Interviewer: The target is a bacterial methylated-DNA--protein-cysteine methyltransferase: MKFLTTPDYVRFTTPLGPMLAAATDQGICGLWFDGQRHQPDMAAWKQAPQHPLLQQTADFMDAYFAGGKLAFTLPLDLAGGTPFQQAVWQALLQIPPGATTSYGALSHSLGRPSAVRAVAGAVGRNPVSVLVPCHRVLGMDGSLTGYAGGLERKTALLQLEGVRV

The starting binder is a nanobody, numbered sequentially along its chain: QVQLVESGGGSVQAGGSLRLSCAASGYIDSDGAIAWFRQAPGKGDERVAVIRLRGGSTNYADSVKGRFTISQDNAKNTVYLQMNSLKPEDTALYYCASLGVDEDLKPKLNWGQGTQVTVSS

Co-folded model of the target and the binder:
């Protein structure tokens, strides 16, 4: 994950632990649970608690954890990913709350049916947890398989969305 | 670790009311949420209502909006589901779940055993 400009960020609490949201001038470029795998080095980033887009993101997450069905319409900046990663993350955005898919089905939808391992790698490196819904991707047998934020969080997110796993 | 105990279920005629309680014991994450779910015979789980413990934000399934109210009593670590204008379609096992972190800041999802609600026509 490469950030072309230094992001601004904010921290906030959620029922599943503290989170950090990050933005560039192009949109939300990151959303991570504290201690999540693949979280980048933030040493040069600027804390911006009054940044309007970051506040809107924290507000959306509060409504999400209260069970709201609000559509997320805020801009995302996924340009830090490779072209392949960006294609995978864009495909994830098509999975609505309450629905799931498999790694194989996702690979087929991308025209890459033989690239399931590479697709799974890109899914796991999703920089915008929850909003880019990598938690909605399961194994073919319905198993959770993995989640960068941990399987307890993946279970909780799915159940909040009405999916029993 | 959190333990959740539901109470207040029972049988009631259509149009009646019931109040369910979800009593939480053990460590309670004040930044967490509690949700009510129901499972009708032969159907999957439906999330009925959610409350954020900090701030009290709530949300409801469309099927119960205007009839059910979720609330909390922070002093008693108890969340309530007031169910008014009950319909036979509301017949289900009702149970609560908590979302939060434990004392080690690890995320936990805990479930109660449930309380049966039966609504006769």
């Amino acid at each position: 994950m490469k950030f072309l400009t230094t992001p601004d960020y904010v921290r906030f609490t959620t029922p599943l632990g503290p989170m950090l949201a990050a933005a560039t001038d192009q949109g939300i470029c990151g959303l991570w649970f504290d201690g999540q795998r693949h979280q980048p080095d933030m040493a040069a980033w600027k804390q911006a608690p009054q940044h309007p887009l970051l506040q809107q993101t924290a507000d959306f997450m509060d409504a999400y954890f209260a069970g709201g069905k609000l559509a997320f319409t805020l801009p995302l900046d996924l340009a830090g990913g490779t072209p392949f990663q960006q294609a995978v993350w864009q495909a994830l955005l098509q999975i609505p709350p309450g629905a799931t898919t498999s790694y194989g089905a996702l690979s087929h939808s991308l025209g890459r049916p033989s690239a399931v391992r590479a697709v799974a790698g890109a899914v796991g490196r999703n920089p915008v947890s929850v909003l880019v819904p990598c938690h909605r991707v399961l194994g073919m047998d319905g198993s959770l398989t993995g989640y960068a934020g941990g399987l307890e969080r993946k279970t909780a997110l799915l159940q909040l969305e009405g999916v029993r796993v | 670790q959190v333990q959740l105990v539901e109470s207040g279920g029972g049988s009631v005629q259509a149009g009646g009311s019931l109040r369910l309680s979800c009593a939480a014991s053990g460590y309670i994450d004040s930044d967490g949420a509690i949700a009510w779910f129901r499972q009708a015979p032969g159907k999957g789980d439906e999330r009925v209502a959610v409350i954020r413990l900090r701030g009290g934000s709530t949300n409801y399934a469309d099927s119960v909006k205007g009839r059910f109210t979720i609330s909390q009593d922070n002093a008693k670590n108890t969340v309530y589901l007031q169910m008014n204008s009950l319909k036979p379609e509301d017949t289900a096992l009702y149970y609560c779940a908590s979302l939060g972190v434990d004392e080690d800041l690890k995320p936990k999802l805990n479930w109660g055993q449930g309380t049966q609600v039966t609504v006769s026509s």

Designer: All structures and binding effects here are computed by a model, not measured.

Interviewer: Could D29Y+D31S, both in CDR1, give the binder a tighter hold on the target?

Designer: No, a looser hold is predicted, so the starting design remains the reference. Its Asp31 rests against the target's Thr13, and its Asp29 grazes the target's Pro15. The candidate removes both negative charges and adds a bulky ring, but it cannot be placed reliably on the target, and neither change can be singled out.

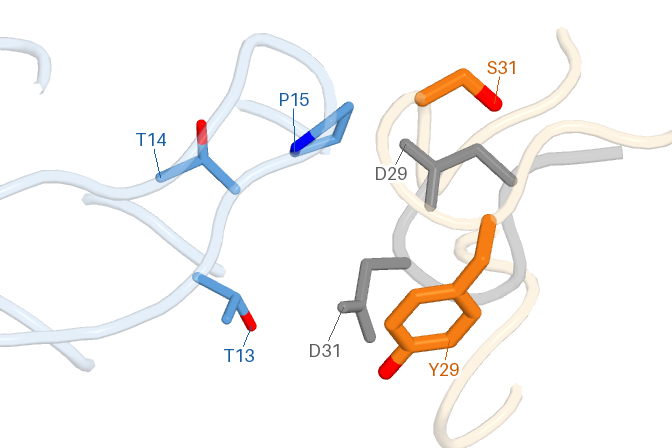
D29Y+D31S overlaid on the earlier pose near target Thr13, Thr14 and Pro15, with old side chains gray, new ones orange and target residues blue. Dashes in these pictures mark polar contacts in a single prediction; some don't hold up in repeat predictions, and the text doesn't count them.

Interviewer: Quick sanity check on G32A, also in CDR1: gain, loss, or wash?

Designer: A large predicted gain, and it becomes the reference. Either residue only brushes the target's Pro15. Elsewhere, the binder's Arg52 and Asn59 gain hydrogen bonds to the target backbone at Asp62 and Ala66 respectively, while its Asp31 loses touch with Thr13 and its Gly100 loses a backbone bond to Pro15. Alanine restricts backbone motion more than glycine, so it may steady the loop and reseat the binder.

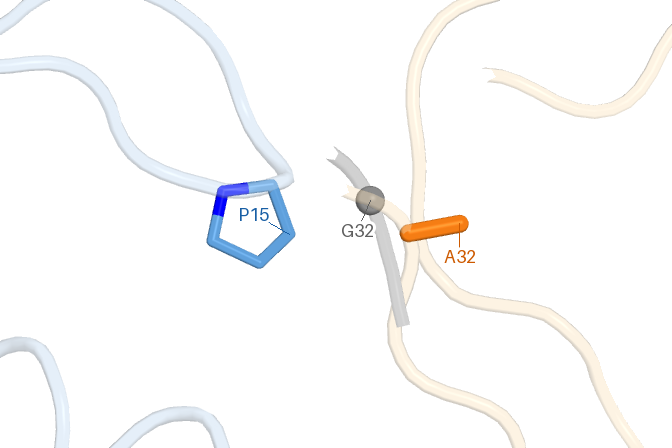
G32A beside target Pro15.

Interviewer: Evaluate L99A in CDR3: better binder, worse binder, or equivalent?

Designer: A much worse binder, by prediction. The binder's Leu99 nestles against Ala156 and Leu160 on a target helix. With alanine, no dependable pose emerges. A methyl group is probably too short to cover that nonpolar patch.

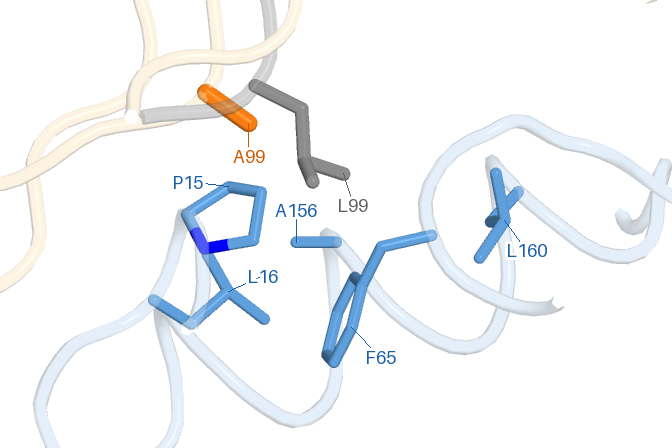
L99A with target Pro15, Leu16, Phe65, Ala156 and Leu160.

Interviewer: Could S57R in CDR2 tighten the hold?

Designer: No, the predicted hold stays similar, and the reference stands. The binder's Ser57 hardly reaches the target, whereas arginine forms salt bridges with the target's Asp59 and Asp62 and lies along Ala63 and Ala66. The charges match, but some packing disappears elsewhere, and exposed salt bridges often repay little more than the cost of shedding water.

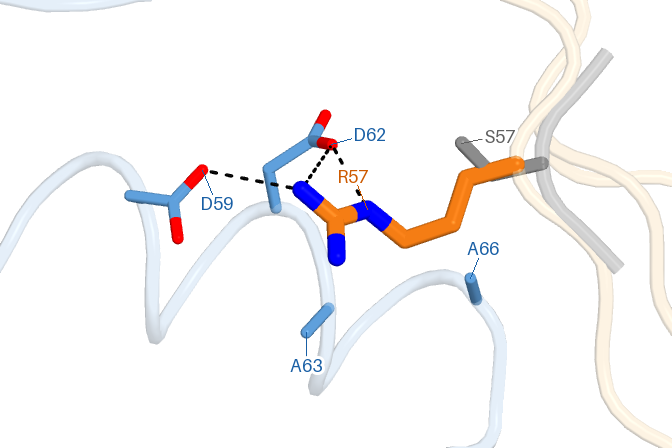
S57R with target Asp59, Asp62, Ala63 and Ala66.

Interviewer: And S57R+L99I: gain, loss, or wash?

Designer: A predicted gain, and both changes enter the reference. The binder's Arg57 again pairs with the target's Asp62. Ile99 keeps leucine's contact with the target's Leu160 but trades Ala156 for Leu16. Since S57R alone is neutral, isoleucine's earlier branching probably fits this patch better, though the changes may depend on each other.

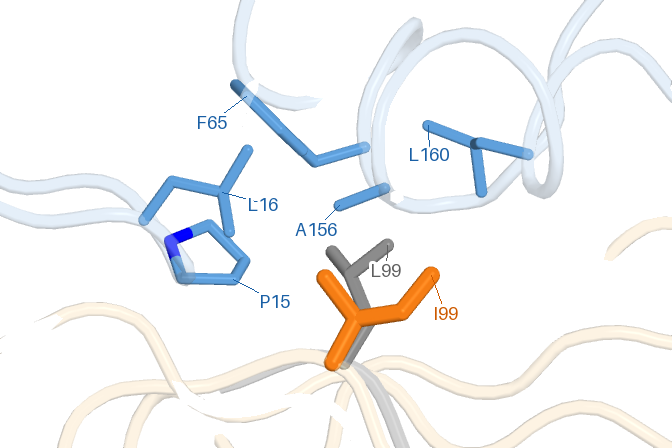
L99I with target Pro15, Leu16, Phe65, Ala156 and Leu160.

Interviewer: Evaluate D29S+D31E: better, worse, or equivalent?

Designer: A better binder in the model, and the new reference. Binder position 29 makes no lasting contact either way. In the preceding reference, Asp31 hydrogen-bonds to the target's Thr13; Glu31 keeps that bond and also leans against the threonine. Its extra methylene may give a more comfortable reach, but the credit belongs to the pair.

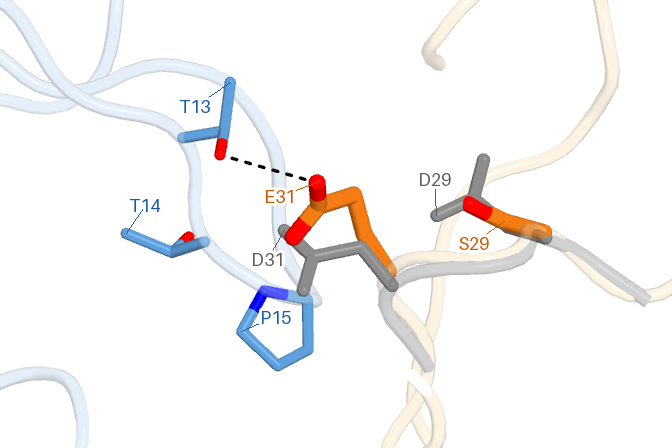
D29S+D31E near target Thr13, Thr14 and Pro15.

Interviewer: Could E31L strengthen the hold?

Designer: No, the predicted hold is far looser. Leucine offers similar bulk but cannot accept the hydrogen bond that the binder's Glu31 forms with the target's Thr13. The candidate's placement is uncertain, so the need for a polar partner on this strand is an inference.

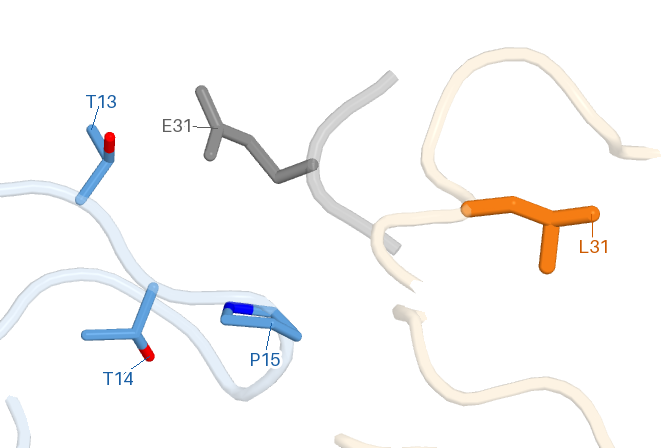
E31L overlaid on the earlier pose near target Thr13, Thr14 and Pro15.

Interviewer: Quick check on G100R in CDR3: gain, loss, or wash?

Designer: A predicted loss. Glycine and arginine both just skim the target's Pro15 and Leu16, so the contacts don't explain it. Perhaps the loop needs glycine's flexibility, or a charge is unwelcome beside these nonpolar residues.

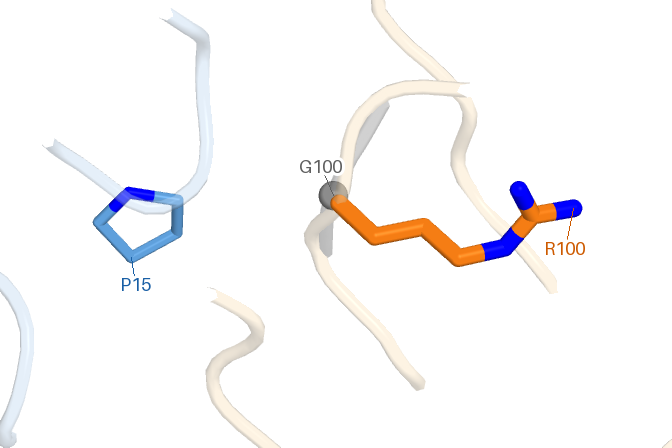
G100R beside target Pro15.

Interviewer: How does R52G+K108R rate: better, worse, or equivalent?

Designer: Worse, the model predicts. In CDR2, Arg52 lies against the target's Pro15, Phe65 and Ala66 and forms a salt bridge with Asp62; glycine retains only a faint touch on Ala66. In CDR3, Arg108 turns lysine's marginal contact with the target's Glu152 into a salt bridge, and the binder's Arg54 picks up Asp62. The new charge pairs plausibly cannot replace the lost packing, although the changes aren't separated.

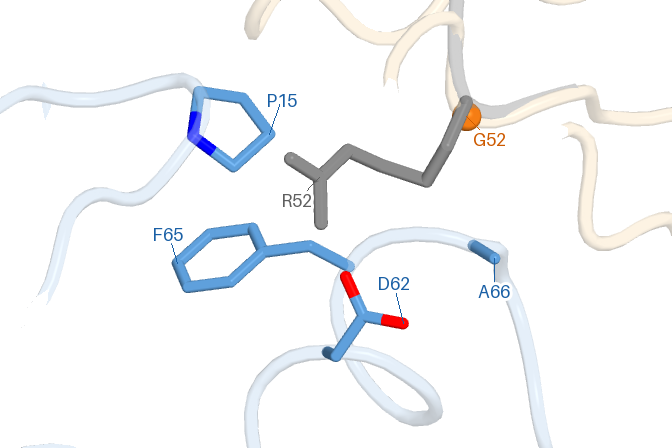
R52G with target Pro15, Asp62, Phe65 and Ala66.

Interviewer: Could L109F in CDR3 give a tighter hold?

Designer: Yes, a tighter predicted hold, and it becomes the reference. The binder's Leu109 touches the target's Thr155 and Ala156, while phenylalanine spans Ala156 and Gln159. The binder's framework Trp111 also gains contact with the target's Arg164. A broad, flat ring probably covers the helix surface around the small alanine more fully.

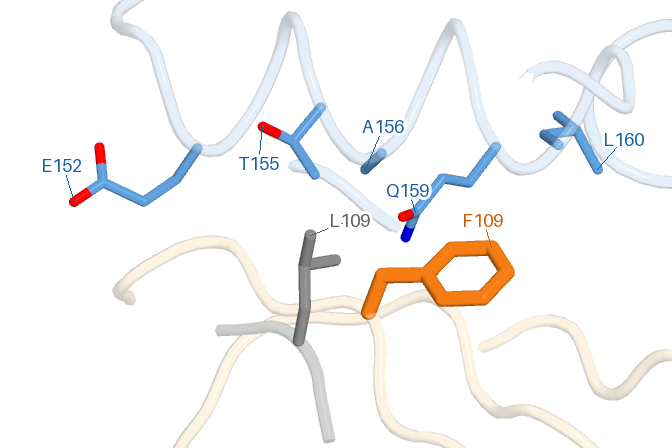
L109F with target Glu152, Thr155, Ala156, Gln159 and Leu160.

Interviewer: Gain, loss, or wash for I99A+V101T?

Designer: A large predicted loss. The binder's Ile99 presses against the target's Leu16, which alanine scarcely reaches. Thr101 still touches Leu16 but lacks Val101's backbone hydrogen bond to the target's Pro15. Both changes reduce the nonpolar surface facing this loop, and either could contribute.

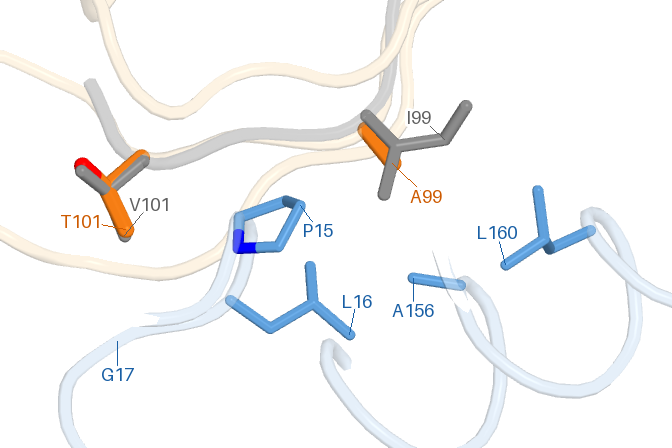
I99A+V101T with target Pro15, Leu16, Gly17, Ala156 and Leu160.

Interviewer: Evaluate I28L+I99A: better, worse, or equivalent?

Designer: Predicted to be much worse. Neither isoleucine nor leucine at binder position 28, in CDR1, engages the target steadily, while Ala99 again falls short of the target's Leu16. The binder's Pro107 and Phe109 pick up the target's Leu16 and Leu160 respectively, apparently without making up the difference.

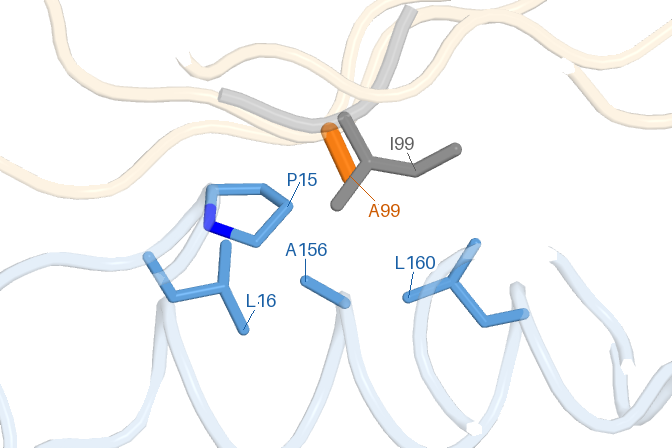
I99A with target Pro15, Leu16, Ala156 and Leu160.

Interviewer: Could G55S+K108R tighten the hold?

Designer: No, the modelled hold stays similar, and neither change is kept. Binder position 55, in CDR2, stays clear of the target, and lysine or arginine at 108 only grazes the target's Leu16. Arg108's salt bridge to the target's Glu152 doesn't recur, so it looks undependable.

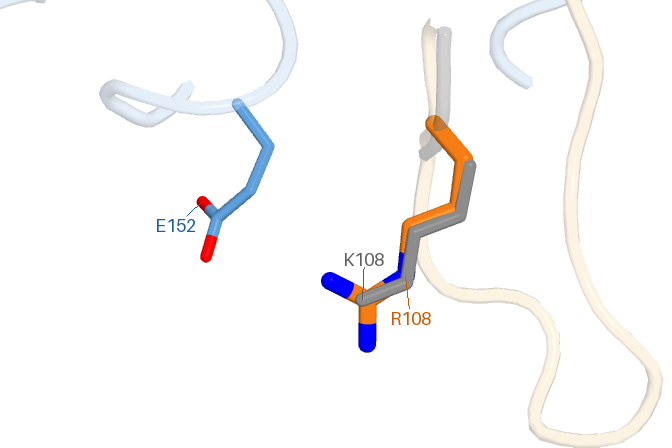
K108R near target Glu152.

Interviewer: Quick check on I99A alone: gain, loss, or wash?

Designer: A large predicted loss. This isolates the change: shortening the binder's Ile99 gives up its close contact with the target's Leu16, and that is enough even though the binder's Pro107 now touches that leucine. Alanine likely leaves a gap in a hydrophobic cluster.

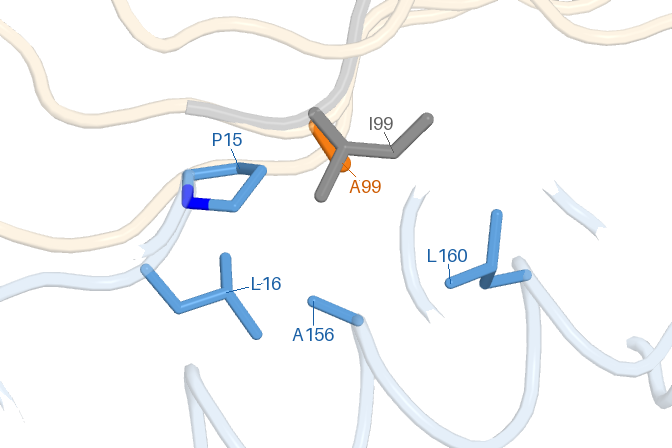
I99A with target Pro15, Leu16, Ala156 and Leu160.

Interviewer: Is R54K+I99A better, worse, or equivalent?

Designer: Far worse, by prediction. In CDR2, Arg54 has no stable target contact, and lysine merely brushes the target's Thr13. Ala99 again loses the packing against the target's Leu16, which could account for the result by itself.

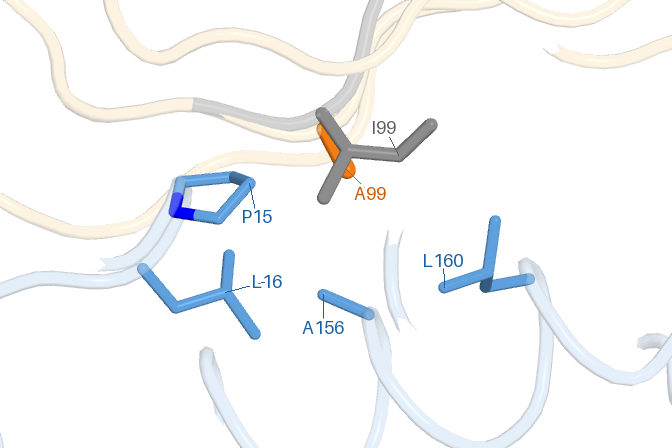
I99A with target Pro15, Leu16, Ala156 and Leu160.

Interviewer: Could F109R give a tighter hold?

Designer: No, a much looser hold is predicted. Arginine touches the target's Thr155 and Ala156, as leucine does, and loses phenylalanine's contact with Gln159. Since leucine reaches the same residues, chemistry probably matters too: arginine brings a charge onto this patch and finds no salt bridge.

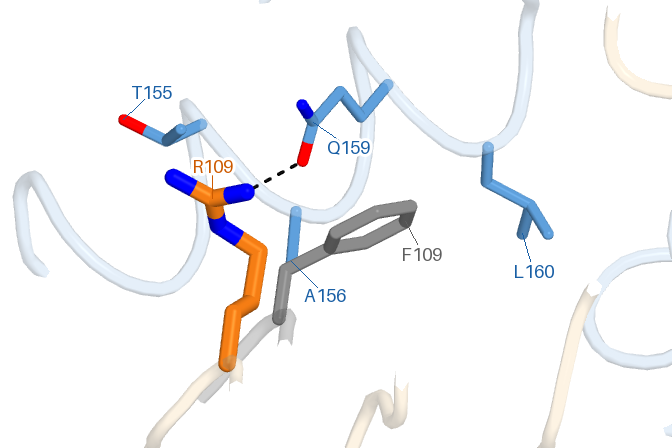
F109R with target Thr155, Ala156, Gln159 and Leu160.

Interviewer: And R54K alone: gain, loss, or wash?

Designer: A predicted wash, so the reference keeps Arg54. Lysine preserves the charge and adds only a glancing contact with the target's Thr13, as expected for a position at the edge of the interface.

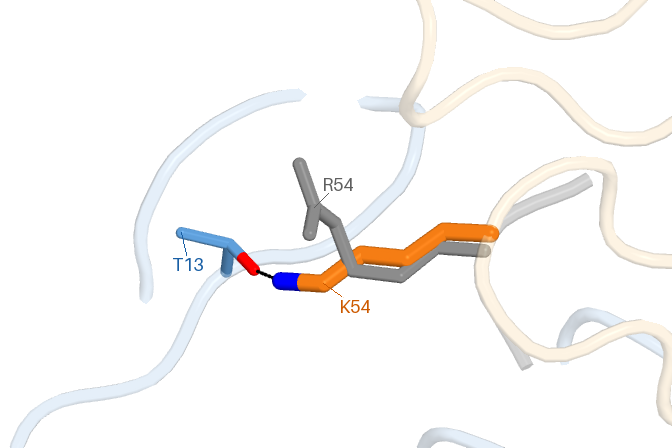
R54K near target Thr13.

Interviewer: Evaluate V50A in CDR2: better, worse, or equivalent?

Designer: A worse binder in the prediction. The binder's Val50 covers the target's Ala66 and Gly67, where a helix ends in a loop, and alanine reaches only Ala66. Those small target residues probably leave the binder to supply the bulk.

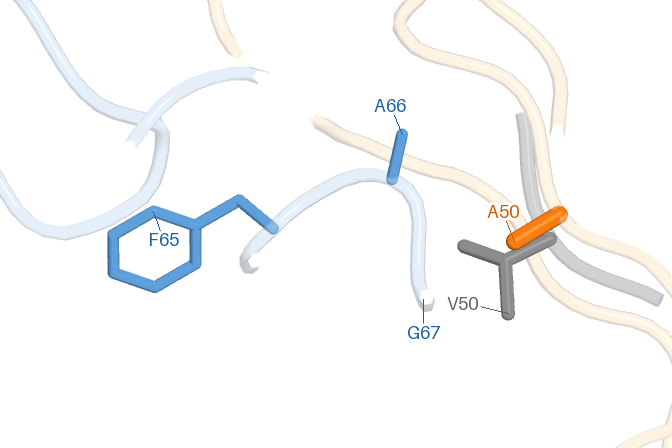
V50A with target Phe65, Ala66 and Gly67.

Interviewer: Which design comes out best overall?

Designer: The reference carrying D29S+D31E+G32A+S57R+L99I+L109F, which has a confidently modelled interface and is predicted to bind far better than the start: QVQLVESGGGSVQAGGSLRLSCAASGYISSEAAIAWFRQAPGKGDERVAVIRLRGGRTNYADSVKGRFTISQDNAKNTVYLQMNSLKPEDTALYYCASIGVDEDLKPKFNWGQGTQVTVSS

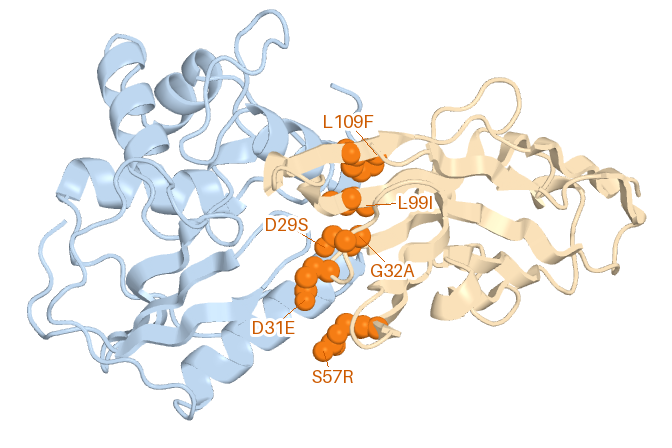
The final complex, with the target pale blue, the binder pale orange and side chains that differ from the start as orange spheres.

Interviewer: What does this target want from a binder?

Designer: The predictions favor substantial nonpolar side chains in CDR3: isoleucine at 99 against the target's Leu16, and phenylalanine at 109 over its Ala156 and Gln159. In CDR2, they favor Val50 against the target's Ala66 and Gly67, and probably Arg52, which combines packing with a salt bridge to the target's Asp62. In CDR1, they favor alanine at 32 and a hydrogen-bond acceptor such as glutamate at 31, facing the target's Thr13.

The modelled interface also includes the binder's Val101 bonding to the target backbone at Pro15, and framework contacts from Asp45 and Trp111 to the target's Arg164 and from Arg47 to its backbone at Gly67 and Leu160. None of these is tested alone.

Extra salt bridges, like those from the binder's Arg57, bring no predicted gain by themselves, and conservative swaps at the rim change little. On the binder, the predictions argue against leucine at 31, arginine at 100 or 109, and shrinking 50 or, especially, 99 to alanine.